Designing a nanobody against the cellobiose-specific IIB component of the PTS system

The target, the PTS system's cellobiose-specific IIB component: MIKIMLACSAGMSTSLLVTKMEDAAKENGIEAKIWAISEVNLKNEIENCDVLLLGPQVRYVLGKATEMAKPYNIPVEVINMMDYGRCNGKAVLDRAVELNSSK

The starting nanobody, numbered sequentially rather than by an antibody scheme: EVQLVESGGGLVQPGRSLTLSCAASGFTSITYSIGWYRQAPGKQRELVALIIDDVTDYADSVKGRFTISRDNAKNSIYLQMNSLRPEDTALYYCAKFDLIKVGGKYTLKEYWGQGTQVTVSS

The predicted pose of the binder on its target:
């Protein structure tokens, strides 16, 4: 089971994206736990995931989040804005799986 | 019914500027994203510029040359296109993706304008 955490500053758009990612995981037989947090909780939550995805709204934290993730060998990436803007759960999920596989 | 009307397209010389406008009207749900897309002859439609909440982003090919903006009072978005190139020639669409509830689940409803032609040619 791959654990995918999303960090953002806003709730509604990220909640929909998580739902679409969960739907894609079920459809494609991928065992995944997918959830979102506010970026202010990164330090408390970062060790709980295998992959950290950042919403475009919190791109400014990428450097800090990458530094926090380093001791845990957790890849960190900002979600592609086109995929986020179309709420493409499959594309975002596929990228997270790819990142986890390349550890 | 949400309607999107684009305007501001035309024929311009390379290096010149254009401003596109998109006016939205009608009943709407909560906007998930709104932005500009384009389609050149024989190519797939591609994203040009996007607004989600207050965050903007751009396709790499237009970064530094195009600026998207929003005027909430006029329920409109704009695309300032500077330093235009022949490769920017395309039909430009405004698109608005609204969050709607269908059968107890949230999904996106897509609204597209009819497009405005931009042609960059000597």
């Amino acid at each position: 089971m791959i654990k995918i955490m999303l960090a953002c500053s806003a709730g509604m758009s990220t909640s929909l994206l998580v739902t679409k990612m969960e739907d894609a995981a079920k459809e494609n037989g991928i065992e995944a736990k997918i959830w979102a947090i506010s970026e202010v909780n990164l330090k408390n939550e970062i060790e709980n995931c295998d992959v950290l995805l950042l919403g475009p709204q919190v791109r400014y934290v990428l450097g800090k989040a990458t530094e926090m993730a380093k001791p845990y060998n957790i890849p960190v990436e900002v979600i592609n804005m086109m995929d986020y803007g179309r709420c493409n759960g499959k594309a975002v999920l596929d990228r997270a799986v790819e990142l986890n596989s390349s550890k | 019914e949400v309607q999107l009307v684009e305007s501001g397209g035309g024929l311009v010389q390379p290096g010149r500027s254009l401003t596109l406008s998109c006016a939205a009207s009608g009943f709407t749900s909560i906007t998930y994203s709104i932005g500009w897309y384009r389609q050149a002859p024989g190519k797939q439609r591609e994203l040009v510029a996007l607004i989600i909440d207050d965050v903007t982003d751009y396709a790499d090919s237009v970064k530094g040359r195009f600026t998207i903006s929003r005027d909430n009072a006029k329920n409109s978005i704009y695309l300032q296109m500077n330093s235009l190139r022949p490769e920017d020639t395309a039909l430009y669409y405004c698109a608005k993706f609204d969050l709607i509830k269908v059968g107890g689940k949230y999904t996106l409803k897509e609204y597209w304008g009819q497009g405005t032609q931009v042609t960059v040619s000597s």

All structures and binding outcomes here come from computation, and none has been measured.

What happens with tryptophan in place of Ile52, in the binder's CDR2?

Prediction: The replacement is predicted to be harmful. Isoleucine nestles against the target's Met81, Tyr84 and Gly85, whereas tryptophan keeps only Tyr84, suggesting that its broad ring fits this helical surface poorly. The starting design remains the incumbent, the best so far.

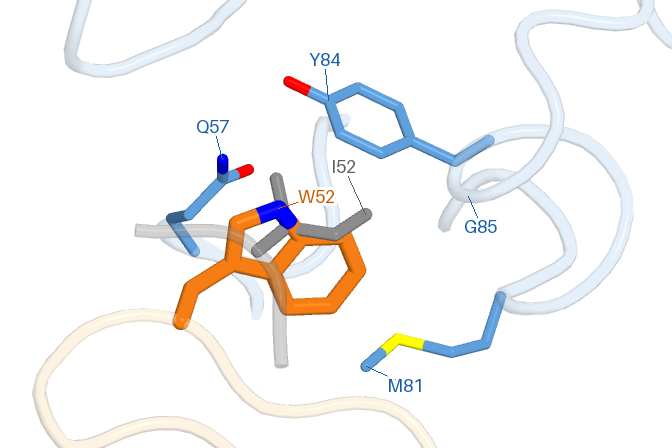
Tryptophan (orange) in place of Ile52 (gray), with target residues Gln57, Met81, Tyr84 and Gly85 in blue. These views use one predicted model apiece and draw its polar contacts as dashes; some don't hold up in repeat predictions, and the text doesn't count them.

What about tyrosine in place of Thr56, also in CDR2?

Prediction: The modelled interface is about the same, and the incumbent stays. Threonine only grazes the target's Met81, and tyrosine finds no lasting partner, so little seems to be at stake.

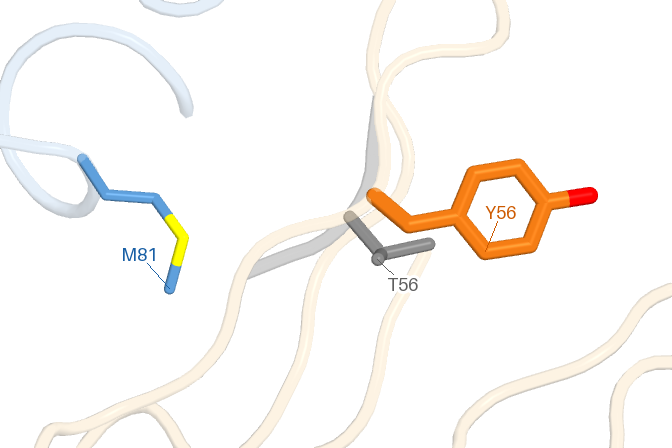
Tyrosine in place of Thr56, shown with target Met81.

How does the binder fare with arginine in place of Ile30 in CDR1, plus leucine in place of Tyr106 and valine in place of Thr107 in CDR3?

Prediction: This design is expected to be a stronger binder and becomes the incumbent. Ile30 rests on the target's Met12, while arginine only skims Met12 and Gly11. Leu106 takes up the Met12 contact, where tyrosine merely brushed target Leu16 and Lys20, and position 107 shifts its light touch from Lys20 to Leu16. Leucine suits a nonpolar methionine, but no single replacement can be credited.

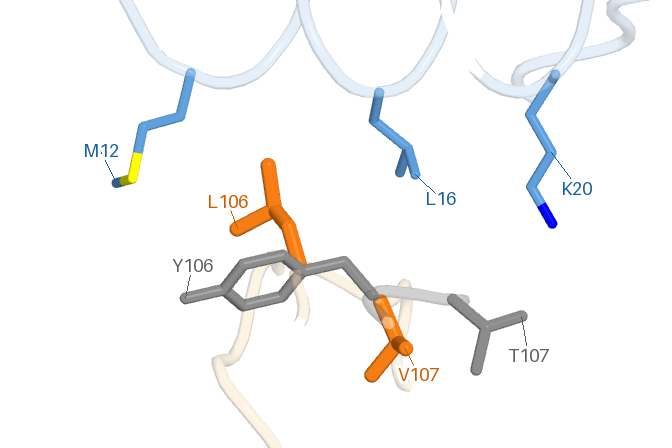
Leucine in place of Tyr106 and valine in place of Thr107, with target Met12, Leu16 and Lys20.

Does alanine in place of the binder's new Val107 matter?

Prediction: It is predicted to be harmless but no advance, so valine stays. Both side chains only brush the target's Leu16, which may be why size matters little.

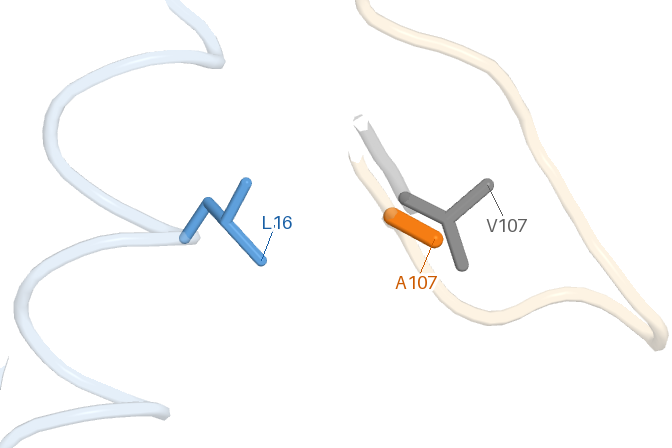
Alanine in place of Val107, with target Leu16.

What does methionine in place of the binder's Ile52 do?

Prediction: The modelled interface deteriorates. Methionine keeps the target's Tyr84 but loses Met81, which also slips away from the binder's Val55. A flexible, unbranched chain may fill this spot less well than compact isoleucine, which is retained.

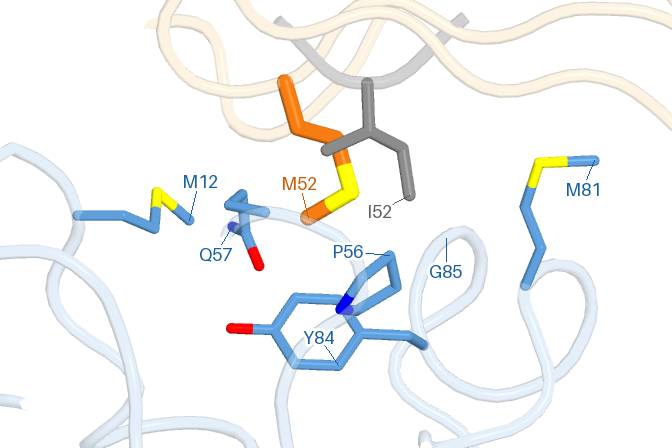
Methionine in place of Ile52, with target residues including Met81, Tyr84 and Gly85.

What follows from leucine in place of both Ile52 and Val55 in CDR2, with glycine in place of Phe97 in CDR3?

Prediction: The combination is computed to be unfavorable and is dropped. Leu52 holds the target's Met81 and Tyr84, and Leu55 reaches beyond Met81 to target Pro56 and Gln57. Glycine, however, has no side chain to replace the ring lying against target Arg86. The binder's Leu47 and Asp57 gain contacts, while its Ser33, Leu99 and Leu108 lose some. The missing ring is a plausible cause, though not an isolated one.

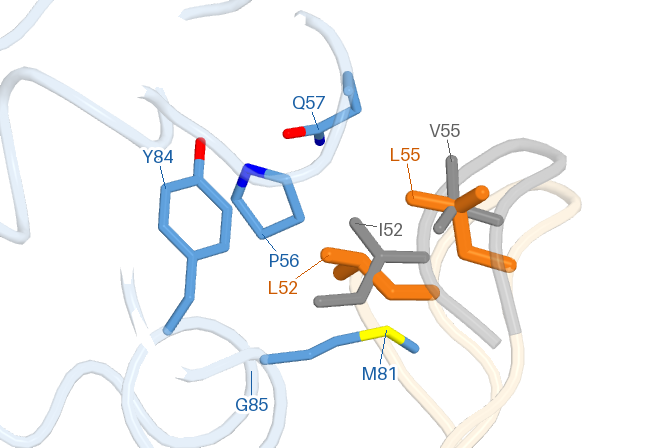
Leucine in place of Ile52 and Val55, with target Pro56, Gln57, Met81 and Tyr84.

And if the binder has serine in place of Arg30, leucine in place of Ile52 and proline in place of Leu106?

Prediction: A weaker binder is expected, so the incumbent stands. Serine loses arginine's faint contacts with target Gly11 and Met12. Leu52 keeps target Tyr84 but trades Met81 for Gln57, and position 106 moves from target Met12 to Leu16. Reduced cover of the methionines may be the cost.

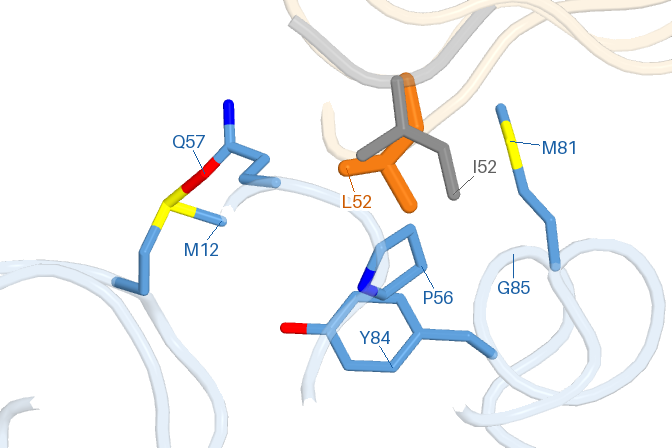
Leucine in place of Ile52, with target residues including Gln57, Met81 and Tyr84.

What comes of leucine in place of Tyr32, leucine in place of Val55 and tyrosine in place of Phe97, one in each CDR?

Prediction: The modelled interface improves, making this design the incumbent. Leu32 stays against the target's Tyr84 and Gly85, giving up Ser13, Cys87 and a hydrogen bond to the Tyr84 backbone. Leu55 adds target Pro56 and Gln57 to Met81, and Tyr97 keeps a ring against target Arg86. The longer reach at 55 may offset the losses, but the contributions cannot be separated.

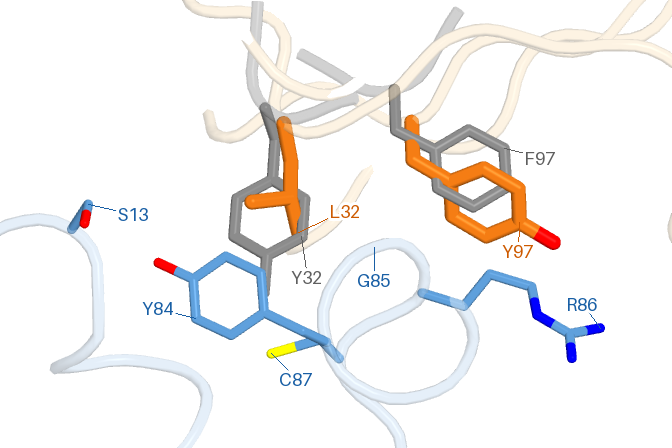
Leucine in place of Tyr32 and tyrosine in place of Phe97, with target Ser13 and Tyr84 through Cys87.

How does phenylalanine in place of Leu50 in CDR2 compare?

Prediction: It is computed to be neutral and is not kept. The ring firms up leucine's glancing contacts with target Met81, Met82 and Gly85, and adds Arg86. Other contacts come and go, with the binder's Leu32 and Ile52 both leaving target Tyr84, so gains and losses may cancel.

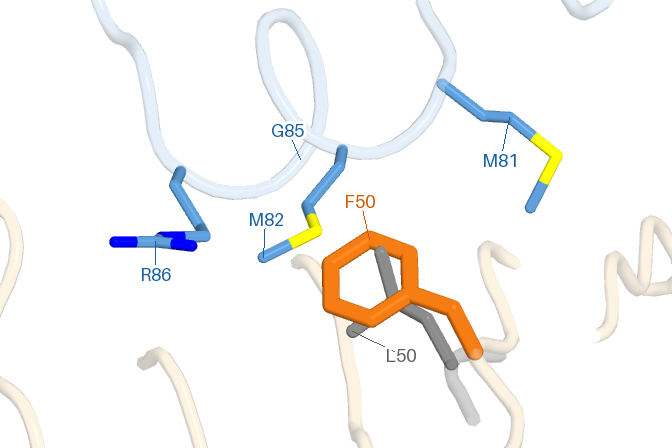
Phenylalanine in place of Leu50, with target Met81, Met82, Gly85 and Arg86.

What if CDR3 carries arginine in place of Tyr97, isoleucine in place of Leu99 and proline in place of Lys109?

Prediction: The set is predicted to be very harmful and is discarded. Position 97 still meets target Arg86, position 99 adds target Met12 to Leu16, and 109 has no steady contact either way. The binder's Leu32 loses target Tyr84, but the contacts hardly explain so large a fall. Repulsion between the arginines, or proline straining the loop, could contribute.

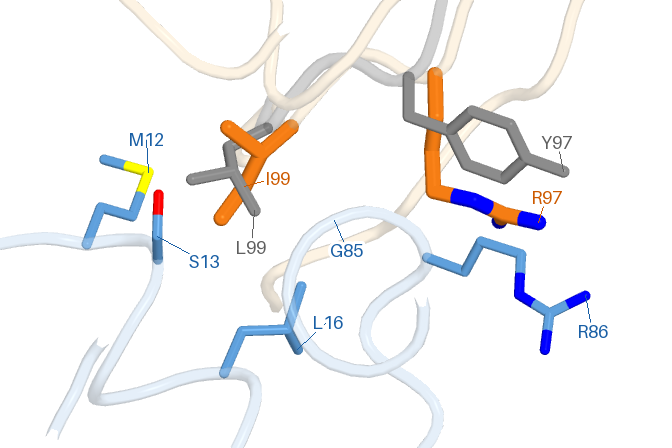
Isoleucine in place of Leu99 and arginine in place of Tyr97, with target Met12, Leu16 and Arg86.

What is the effect of asparagine in place of Ile51 and tryptophan in place of Tyr58 in CDR2, with tyrosine in place of Leu108 in CDR3?

Prediction: This design is expected to be a much weaker binder, and the incumbent stays. Positions 51 and 58 lose their light contacts with target Met81 and Met82, respectively. Tyr108 keeps target Leu16 and exchanges Arg86 for Cys87. The binder's Ile52 also leaves target Tyr84, and its Leu106 leaves Leu16. Since position 51 usually faces a nanobody's core, a polar residue there may unsettle CDR2.

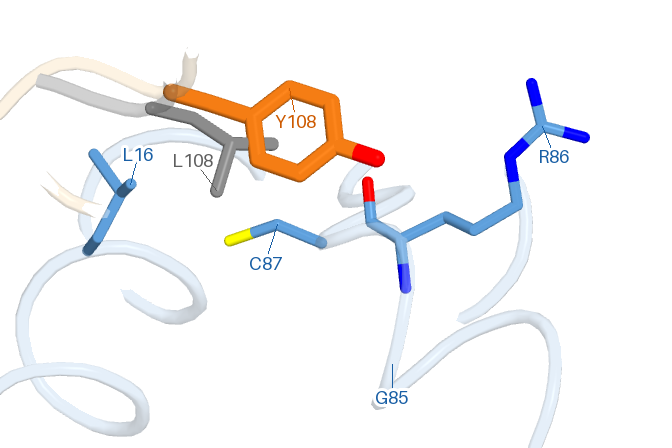
Tyrosine in place of Leu108, with target Leu16, Gly85, Arg86 and Cys87.

Does isoleucine in place of the binder's Tyr97 change things?

Prediction: The modelled interface holds about level, and tyrosine is retained. Isoleucine also lies against target Arg86, while the binder's Leu108 gains target Cys87. An aromatic ring appears dispensable if nonpolar bulk remains.

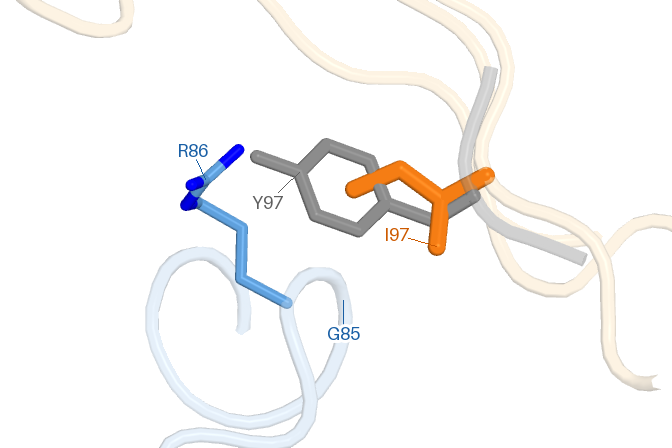
Isoleucine in place of Tyr97, with target Gly85 and Arg86.

How does the binder respond to tyrosine in place of Arg30, glutamine in place of Thr56 and isoleucine in place of Asp57?

Prediction: The modelled interface deteriorates sharply, and none is kept. Positions 30 and 56 lose marginal contacts with target Ser13 and Met81, respectively, while Ile57 extends from Met81 to target Pro56 and Gln57. The binder shifts, gaining some contacts but pulling its Leu32 off target Tyr84 and Gly85, and its Ser33 off Gly85. Losing that CDR1 foothold probably outweighs the gains.

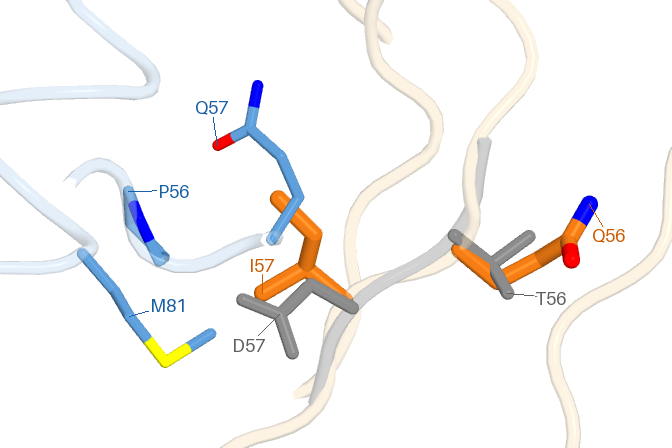
Isoleucine in place of Asp57 and glutamine in place of Thr56, with target Pro56, Gln57 and Met81 and the old binder laid onto the new pose.

What about proline in place of the binder's Ile51?

Prediction: It is computed to be strongly unfavorable, so isoleucine stays. Ile51 only grazes target Met81, yet with proline the binder cannot be reliably placed on the target. As with asparagine, lost support for CDR2 is a reasonable guess.

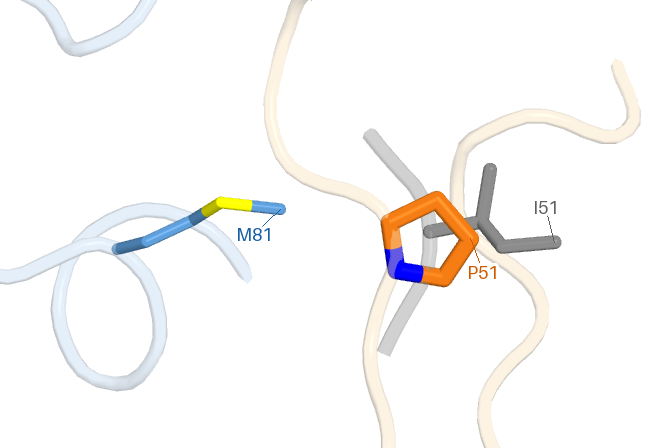
Proline in place of Ile51, laid onto the earlier design's pose, with target Met81.

What happens with methionine in place of Leu32 and asparagine in place of Ser33 in CDR1, plus phenylalanine in place of Ala59 in CDR2?

Prediction: A far weaker binder is expected, and the design is set aside. In the incumbent, Leu32 lies against target Tyr84 and Gly85, Ser33 hydrogen bonds to the Gly85 backbone, and Ala59 skims target Met82. The variant's placement is too uncertain to read contacts from. Larger residues might obstruct the close approach to Gly85.

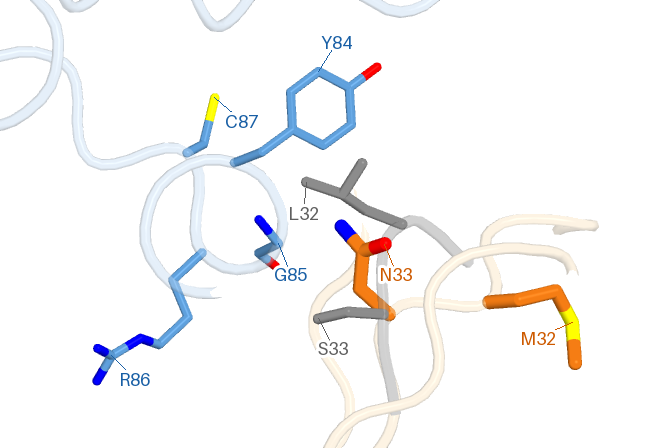
Methionine in place of Leu32 and asparagine in place of Ser33, laid onto the earlier design's pose, with target Tyr84 through Cys87.

What does isoleucine in place of the binder's Leu99 do by itself?

Prediction: The replacement is predicted to be helpful and is kept. Leucine rests on target Leu16, whereas isoleucine also reaches Met12 and Ser13, perhaps because branching nearer the backbone fits this helix better. The binder's Leu47 gains target Arg86, and its Leu108 gains target Cys87. The earlier setback involving Ile99 therefore probably stems from Arg97, Pro109 or both.

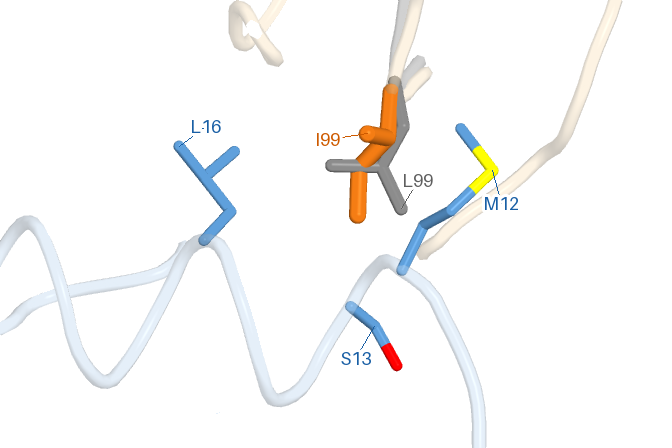
Isoleucine in place of Leu99, with target Met12, Ser13 and Leu16.

This last design is the best overall and is predicted to be far better than the start. It carries Arg30, Leu32, Leu55, Tyr97, Ile99, Leu106 and Val107, and its interface is modelled with confidence.

Its sequence: EVQLVESGGGLVQPGRSLTLSCAASGFTSRTLSIGWYRQAPGKQRELVALIIDDLTDYADSVKGRFTISRDNAKNSIYLQMNSLRPEDTALYYCAKYDIIKVGGKLVLKEYWGQGTQVTVSS

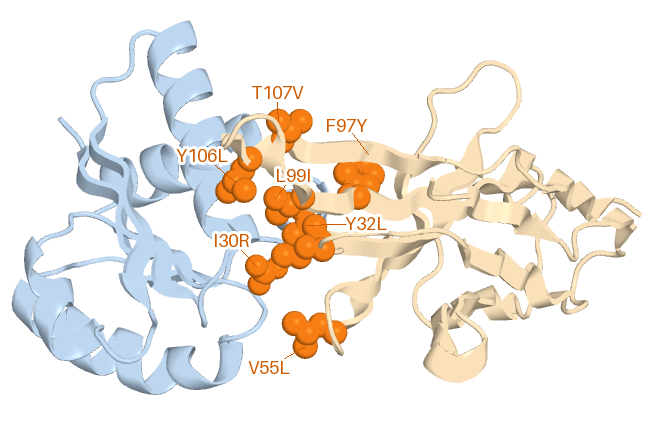
The whole final complex, with the target pale blue, the binder pale orange and side chains that differ from the start as orange spheres.

What does this target want from a binder?

The predictions favor mostly medium-sized nonpolar side chains. Against the target's Met81 to Gly85 stretch, they favor binder Leu32, Leu47, Leu50 and especially Ile52, with small Ser33 bonding to the Gly85 backbone and Asp57 beside the methionines. Binder Leu55 reaches the target's Pro56 and Gln57, and binder Asp53 hydrogen bonds to that glutamine. The target helix bearing Met12 and Leu16 is covered by binder Ile99, Leu106 and Leu108, joined by Arg30. Target Arg86 accepts uncharged bulk at binder position 97, whether tyrosine or isoleucine.

In the binder, the predictions disfavor tryptophan or methionine at 52 and proline at 51. Less certainly, because they come only in combinations, they also argue against leucine at 52, glycine or arginine at 97, asparagine at 33 or 51, and isoleucine at 57. Extra contacts seem to bring no benefit when they loosen the hold on the target's Tyr84 and Gly85.